# Designing a nanobody against an Actinomycetota peptidase domain

A tryptophan on a helix is the landmark of this site on the target, a peptidase S24/S26A/S26B/S26C domain-containing protein from Actinomycetota. The binder is a nanobody. Every structure and binding effect described here is computed, not measured.

Target sequence: MSARLEPTLRGWGRVLVEGNSMLPTLRSGDRCLVRWGAPPRLGDVVVARRPDRPDRPDLLVIKRLTAREADGAWLEGDNRDGSHDSWVFGAVAEVDLLGVVRMRYRPRPSRIARAVGHC

Starting nanobody: EVQLVESGGGLVQPGGSLTLSCAASGFSIIDYDMAWYRQAPGKKRELVAGVFVSGSLIYMDSVKGRFTISRDNAKNSVYLQMNSLRAEDTAVYYCAARDAKRLGLIYWGQGTLVTVSS

Co-folded model of the target and the binder:
Amino acid sequence: MSARLEPTLRGWGRVLVEGNSMLPTLRSGDRCLVRWGAPPRLGDVVVARRPDRPDRPDLLVIKRLTAREADGAWLEGDNRDGSHDSWVFGAVAEVDLLGVVRMRYRPRPSRIARAVGHC
Amino acid sequence: EVQLVESGGGLVQPGGSLTLSCAASGFSIIDYDMAWYRQAPGKKRELVAGVFVSGSLIYMDSVKGRFTISRDNAKNSVYLQMNSLRAEDTAVYYCAARDAKRLGLIYWGQGTLVTVSS
Repeated sequence: MSARLEPTLRGWGRVLVEGNSMLPTLRSGDRCLVRWGAPPRLGDVVVARRPDRPDRPDLLVIKRLTAREADGAWLEGDNRDGSHDSWVFGAVAEVDLLGVVRMRYRPRPSRIARAVGHC
Repeated sequence: EVQLVESGGGLVQPGGSLTLSCAASGFSIIDYDMAWYRQAPGKKRELVAGVFVSGSLIYMDSVKGRFTISRDNAKNSVYLQMNSLRAEDTAVYYCAARDAKRLGLIYWGQGTLVTVSS
């Protein structure tokens, strides 16, 4: 069952990246295609709700899924400094992982690489 | 081997103060984000205070103005000064380190108990 939000978040969608937490993978102003409702895999870049702002379900983050723990998904920015991610707000419930970022289509098309483990 | 060893916990009355220390070994903290988390019985572990590699600081709202995190790179240690302690600050406090280069890798200390009680 989807969250309370009924299928408003299915299929393909577009998101605008704001901020620098995903550098160098994504830059502020990048426009990306997201597959809503796709089950995320370790290393995917995901769109998620913030567990620390349940009053603002419209506030979404774009982070990398780096681990799954007993209490949920661990999300981190590719740019470690200043990223507001699981280091700050902890694990994210699976129901709040809304979609998987598949590609940046502006300014230039590029597929988003999945990063699994340490390299 | 990487280790984080916390100390300084204990029993203190409301309004009192404690200083927690975290000594790191096996790595240099200068390249790590460092933080204090806490876990009260029946609750999730939550961030209390953090200091990023950049020097940027973060505090949870309930401790702002009362707690101060600091790092001492020469001693390879991180501190949490806790003032104006309240009963709700009672928890096990954990030191944590996040490697700036490796995603998903966090080192945890074993924790030190802080009890705030009359």

Residues are numbered sequentially along each chain, not by an antibody scheme. The target's tryptophan, Trp87, is surrounded by the binder's Asp33 and Ala35 from the CDR1 loop, Tyr37 from the framework, Phe52 from CDR2, and Ala96, Arg98 and Ile106 from CDR3. Arg98 also forms salt bridges with the target's Glu76 and Asp85. Each round alters the template, meaning the best design so far.

Round 1. In the binder's CDR3, leucine 103 goes to glutamate and glycine 104 to asparagine, and the variant scores far below the template. Leu103 originally rests against the target's Thr66 and Arg80, while Gly104's backbone hydrogen-bonds to Glu76. The variant cannot be placed reliably, so neither substitution can be singled out.

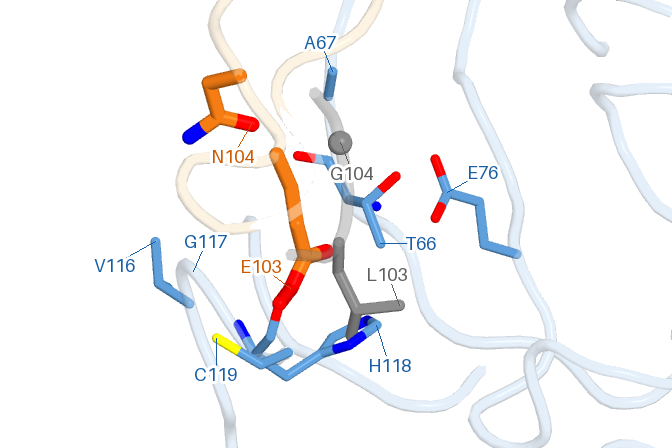
Leucine 103 to glutamate and glycine 104 to asparagine, with old side chains gray, new ones orange and target residues, including Thr66 and Glu76, blue. These views use one predicted model apiece and draw its polar contacts as dashes; the text follows the consensus of the predictions, so the two can differ.

Round 2. Changing alanine 35 to leucine and alanine 97 to glutamate is predicted to weaken binding greatly. Ala35 lies against the target's Trp87, and CDR3's Ala97 grazes it. Larger side chains may crowd the ring, though no dependable arrangement emerges to confirm this.

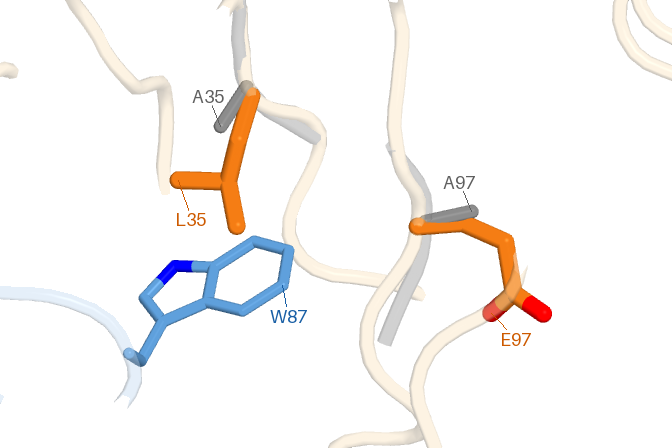
Alanine 35 to leucine and alanine 97 to glutamate, laid onto the earlier pose beside target Trp87.

Round 3. Phenylalanine 52 to tyrosine is expected to help. Both rings contact the target's Asp81 and Trp87, so the contacts do not explain the gain, although a hydroxyl may suit these partly polar surroundings. Tyr52 joins the template.

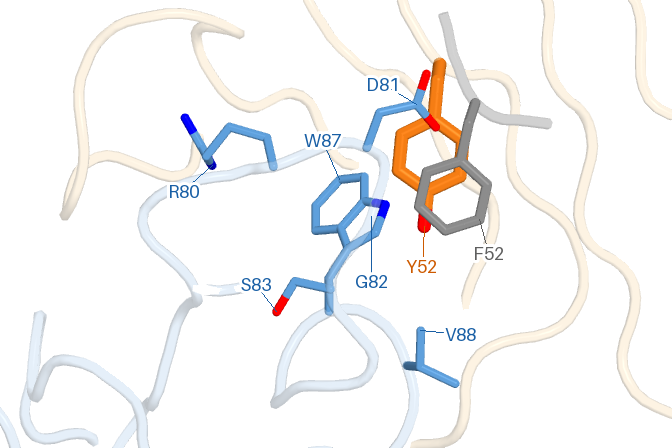
Phenylalanine 52 to tyrosine, with target Arg80, Asp81 and Trp87.

Round 4. With aspartate 99 changed to histidine and leucine 103 to tyrosine, the design scores above the template. Position 99 keeps its backbone hydrogen bond to the target's Arg80. Where leucine touched target Thr66, Glu76 and Arg80, Tyr103 meets Arg64, Thr66, Asp78, Ala115 and Cys119, hydrogen-bonds to Asp78 and pairs its backbone with Gly117. The binder's Lys101 also gains a backbone hydrogen bond with target Cys119. The broader contact plausibly helps, but neither substitution is tested alone here. Both are carried forward.

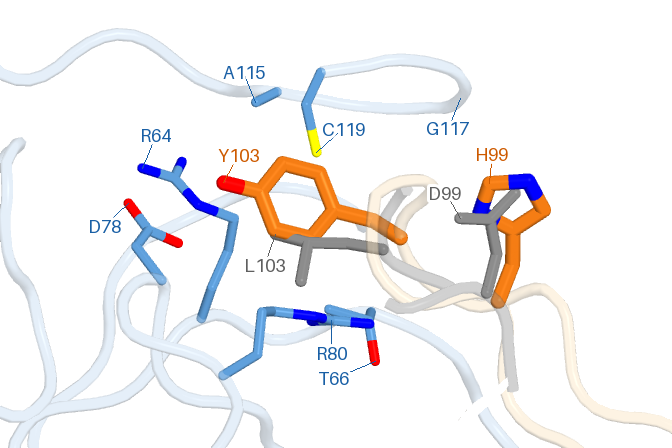
Leucine 103 to tyrosine and aspartate 99 to histidine, with target Arg64, Asp78, Arg80 and Cys119.

Round 5. Isoleucine 106 to valine scores level with the template, which stays. Isoleucine leans on the target's Trp74, whereas the shorter valine only brushes Trp74 and Trp87. Close packing here apparently contributes little.

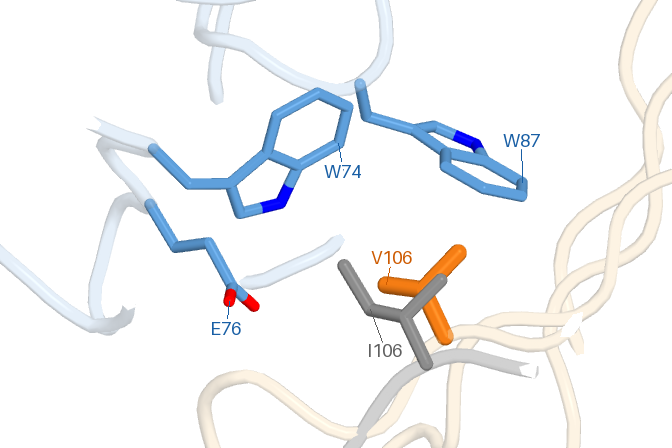
Isoleucine 106 to valine, with target Trp74, Glu76 and Trp87.

Round 6. Serine 28 to threonine, together with isoleucine 106 to valine, makes no appreciable predicted difference. Position 28, in CDR1, has no lasting target contact either way, and valine again loosens the contact with target Trp74. Neither is kept.

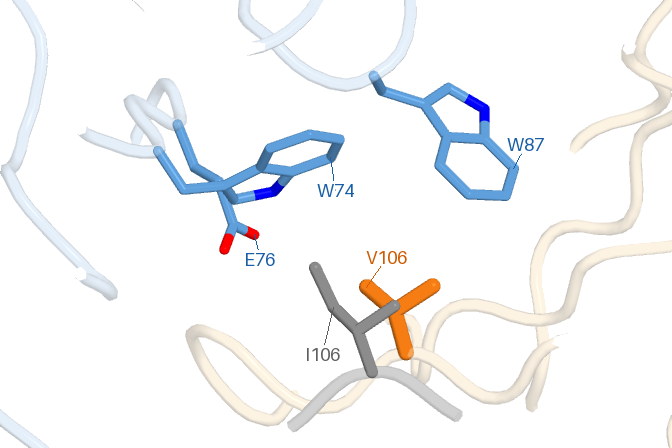
Isoleucine 106 to valine, beside target Trp74 and Trp87.

Round 7. Tyrosine 52 to arginine plus tyrosine 103 to arginine is expected to hurt badly. Arg52 trades packing against target Asp81 and Trp87 for a hydrogen bond to Arg80's backbone. Arg103 keeps target Thr66 and forms a salt bridge with Asp78, but sits near the positive Arg80. The new polar bonds seem a poor exchange for two aromatic rings.

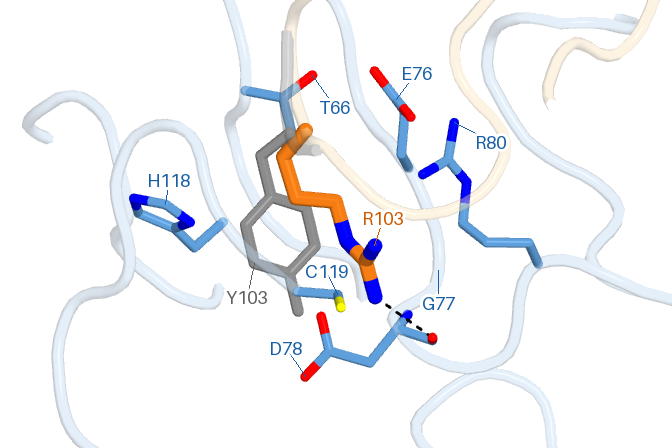
Tyrosine 103 to arginine, with target Thr66, Asp78 and Arg80.

Round 8. Serine 28 to threonine alone leaves predicted binding about the same. Neither side chain steadily engages the target, and the template keeps serine.

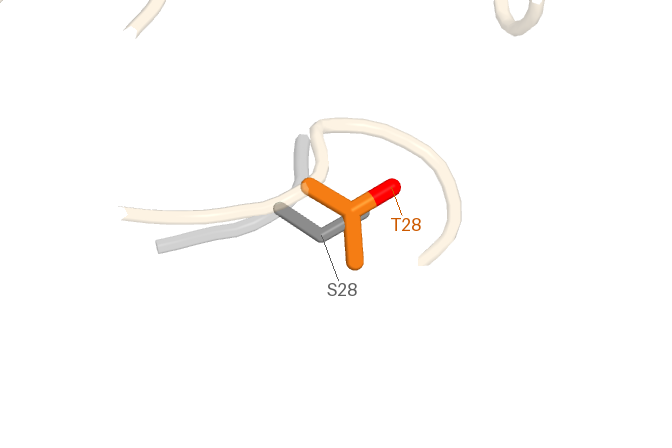
Serine 28 to threonine, with no target residue near enough to draw.

Round 9. Tyrosine 103 to phenylalanine scores on a par with the template and is not adopted. The hydrogen bond to target Asp78 disappears, but the residue keeps its packing and backbone bond, and adds target Glu76, Arg80 and His118. The binder's Arg102 gains a backbone hydrogen bond to Arg80. The ring probably matters more than its hydroxyl.

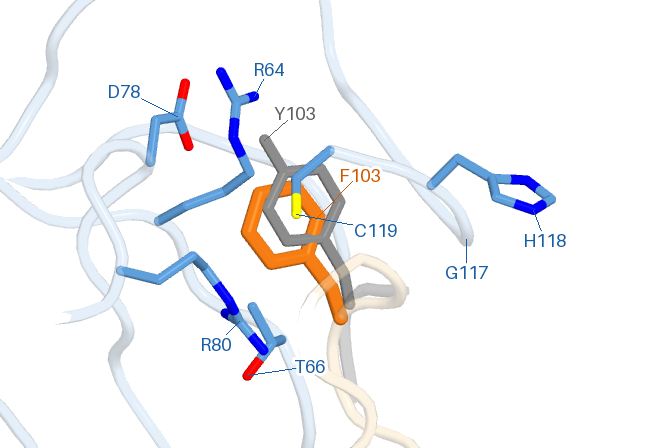
Tyrosine 103 to phenylalanine, with target Arg64, Thr66, Asp78 and His118.

Round 10. On its own, tyrosine 103 to arginine is predicted to weaken binding. Despite a salt bridge to target Asp78, the new charge lies near Arg64 and Arg80, and binder Lys101 loses its bond with target Cys119. Repulsion and lost packing likely outweigh the bridge. The drop is smaller than in round 7, suggesting that Arg52 adds harm there.

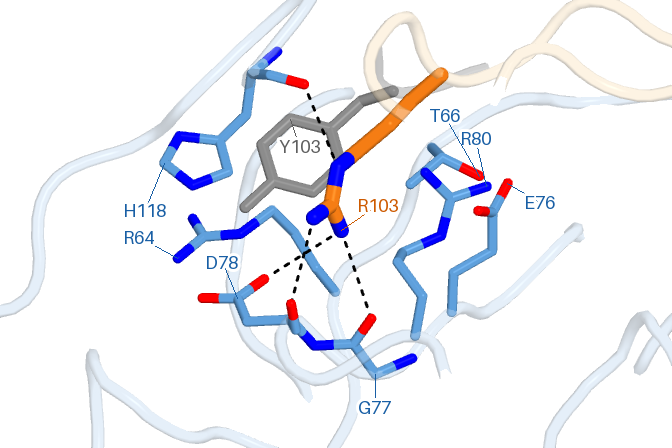
Tyrosine 103 to arginine, among target Arg64, Asp78 and Arg80.

Round 11. Serine 54 to glycine with arginine 102 to threonine is expected to be neutral. In CDR2, Ser54's hydrogen bond to target Asp81 goes, while Tyr52 picks up target Gly82. In CDR3, position 102 moves from target His118 to Gly117. The lost contacts appear dispensable or compensated, and the template stands.

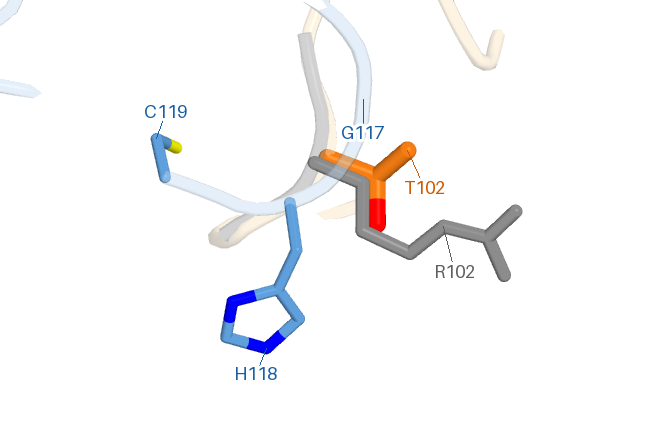
Arginine 102 to threonine, with target Gly117, His118 and Cys119.

Round 12. Changing tyrosine 103 to glutamate and isoleucine 106 to tyrosine puts the design far below the template. No trustworthy complex is modelled. Glutamate would replace a well-packed ring with a negative charge near target Asp78, and tyrosine might crowd target Trp74. Either could be responsible.

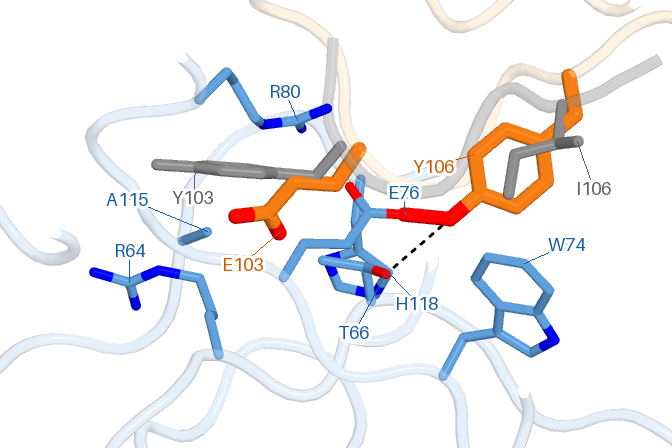
Tyrosine 103 to glutamate and isoleucine 106 to tyrosine, with target Arg64, Thr66, Trp74 and Glu76.

Round 13. Alanine 96 to methionine with arginine 98 to leucine is expected to hurt. Met96 still touches target Trp87, and Leu98 meets Trp74 and Trp87, but the salt bridge to Glu76 is gone. The binder's Tyr37, Leu47 and Tyr52 lose packing against target Trp87, Val88 and Asp81, respectively. New contacts, including a salt bridge from binder Asp33 to target Arg80, apparently fail to compensate.

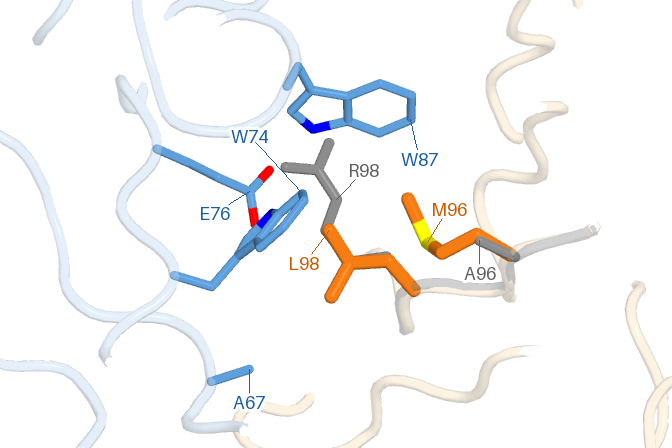
Arginine 98 to leucine and alanine 96 to methionine, with the old binder laid onto the new pose near target Trp74, Glu76 and Trp87.

Round 14. Pairing arginine 98 to leucine with isoleucine 106 to tyrosine is predicted to weaken binding sharply. Leucine cannot replace the salt bridge to target Glu76, and tyrosine adds bulk where isoleucine meets target Trp74. As in round 12, the binder's placement is uncertain, which casts suspicion on Tyr106 without isolating it.

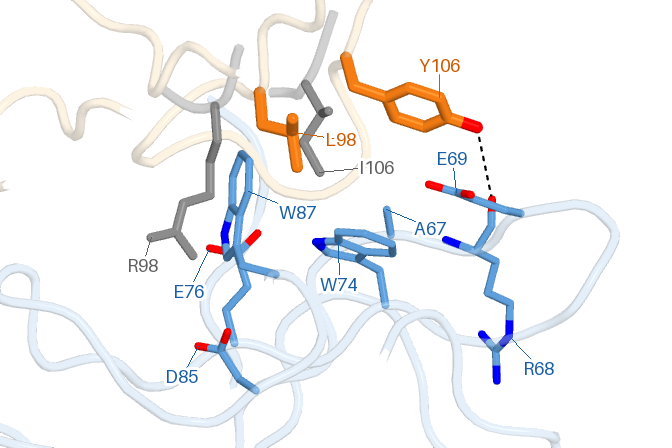
Arginine 98 to leucine and isoleucine 106 to tyrosine, with target Trp74, Glu76, Asp85 and Trp87.

Round 15. Lysine 101 to arginine scores about the same and is not kept. This CDR3 position bonds to target Cys119 through its backbone, which both residues supply.

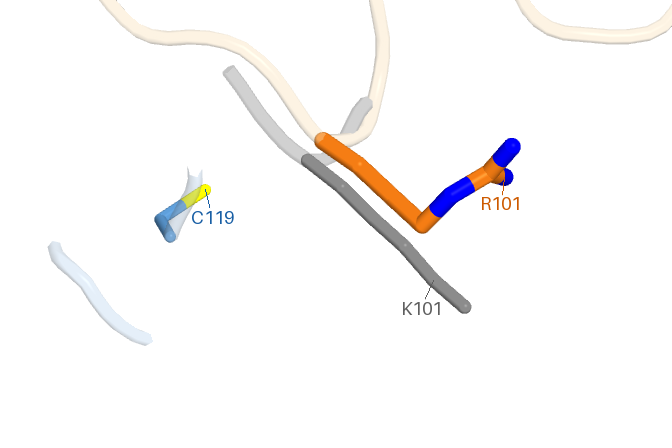
Lysine 101 to arginine, beside target Cys119.

Round 16. Arginine 102 to asparagine scores below the template. Asparagine retains contact with target His118 and adds Cys119, but the binder's Lys101 and Tyr103 both lose their hold on Cys119. That disturbance may outweigh the new packing of Tyr103 against target Arg80 and Ile106 against target Trp87.

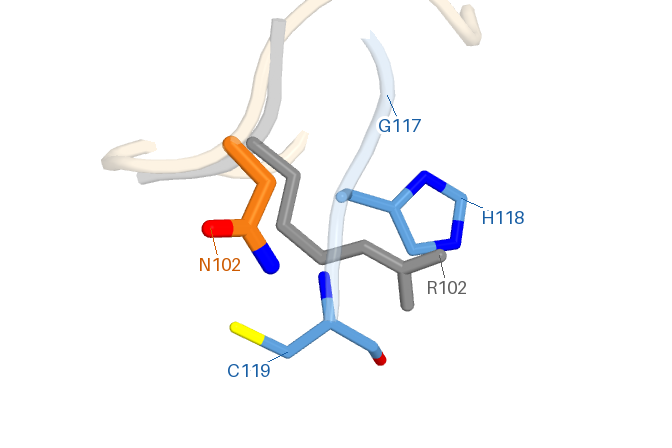
Arginine 102 to asparagine, with target Gly117, His118 and Cys119.

Round 17. Arginine 102 to threonine alone is expected neither to help nor to hurt. Contact shifts from target His118 to Gly117, and binder Lys101 keeps its backbone bond. Losing arginine's charge is therefore unlikely to explain round 16. The template is unchanged.

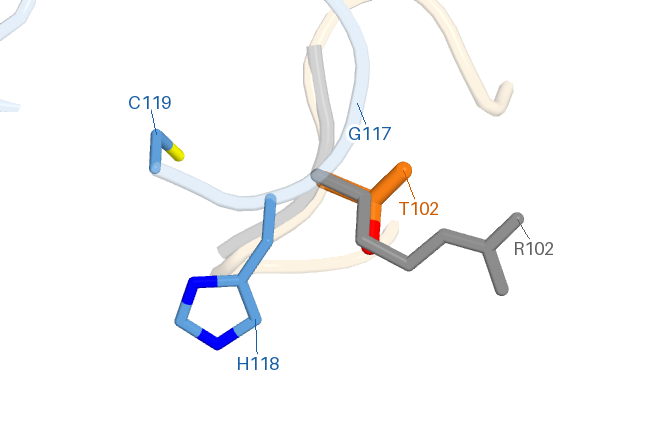
Arginine 102 to threonine, beside target Gly117 and His118.

Round 18. Tyrosine 52 to asparagine with alanine 97 to glutamate scores far below the template. Asn52 keeps target Trp87 but loses Asp81, and Glu97 finds no stable partner on the target. The binder shifts, taking Ala35 and Tyr37 off Trp87 and bringing Asp33 near the similarly negative target Glu76. Glu97 also features in round 2's large drop, but is never tested alone.

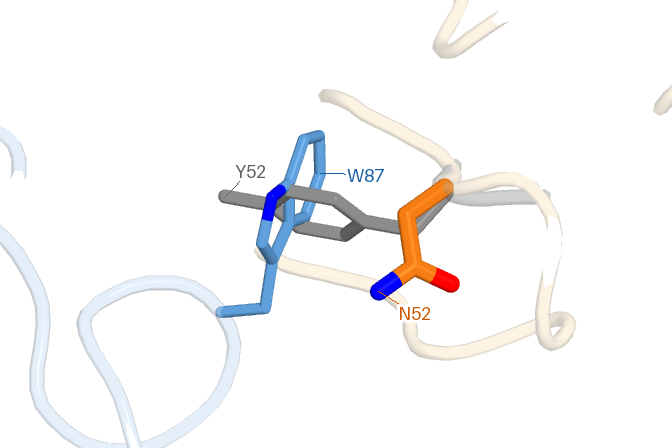
Tyrosine 52 to asparagine, with the old binder laid onto the new pose beside target Trp87.

Round 19. Alanine 100 to glutamate with tyrosine 103 to serine is predicted to weaken binding. In CDR3, position 100 loses its backbone hydrogen bond to target Arg80, although Arg102 gains one. Little Ser103 reaches only target Thr66, and the bond from Lys101 to target Cys119 disappears. This fits a preference for a ring at 103, though Glu100 may share the blame.

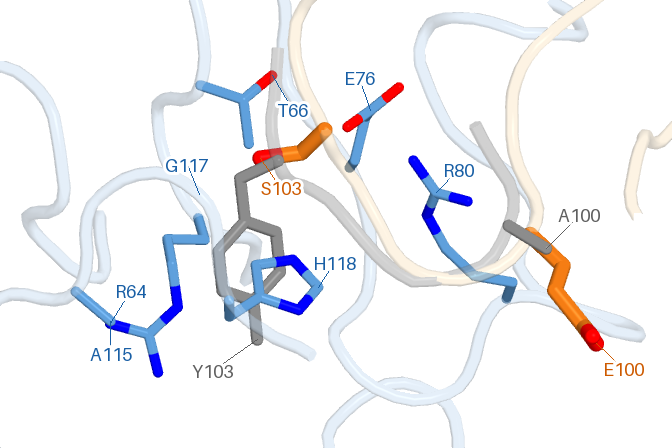
Tyrosine 103 to serine and alanine 100 to glutamate, with target Arg64, Thr66 and Arg80.

The best design is the template from round 4, carrying phenylalanine 52 to tyrosine, aspartate 99 to histidine and leucine 103 to tyrosine. It scores far above the start, and its interface is predicted with moderate confidence.

Final nanobody: EVQLVESGGGLVQPGGSLTLSCAASGFSIIDYDMAWYRQAPGKKRELVAGVYVSGSLIYMDSVKGRFTISRDNAKNSVYLQMNSLRAEDTAVYYCAARHAKRYGLIYWGQGTLVTVSS

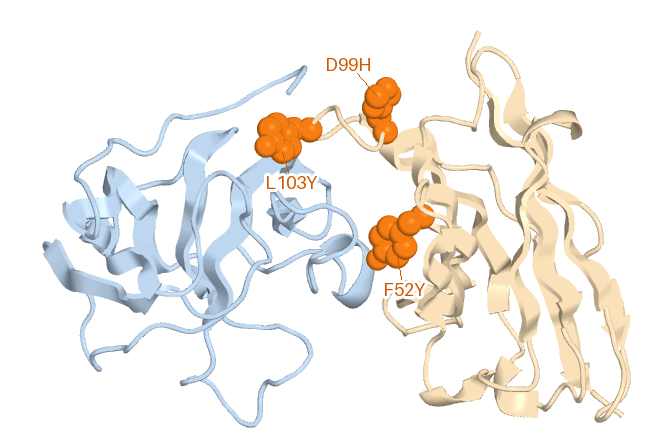
The final complex, with the target pale blue, the binder pale orange and side chains that differ from the start as orange spheres.

The predictions favor a binder that cradles the target's Trp87 with small residues at 35 and 96 and tyrosines at 37 and 52, and that keeps Arg98 opposite target Glu76. They also favor tyrosine or phenylalanine at 103, in a CDR3 whose backbone hydrogen-bonds to target Glu76, Arg80, Gly117 and Cys119. Conservative substitutions at binder positions 28, 101 and 106 are tolerated, as is threonine at 102, with or without glycine at 54. The clearest things to avoid are arginine at 103 and asparagine at 102. Paired substitutions also warn, less conclusively, against glutamate at 97 or 103, leucine at 98, tyrosine at 106 and giving up the ring at 52.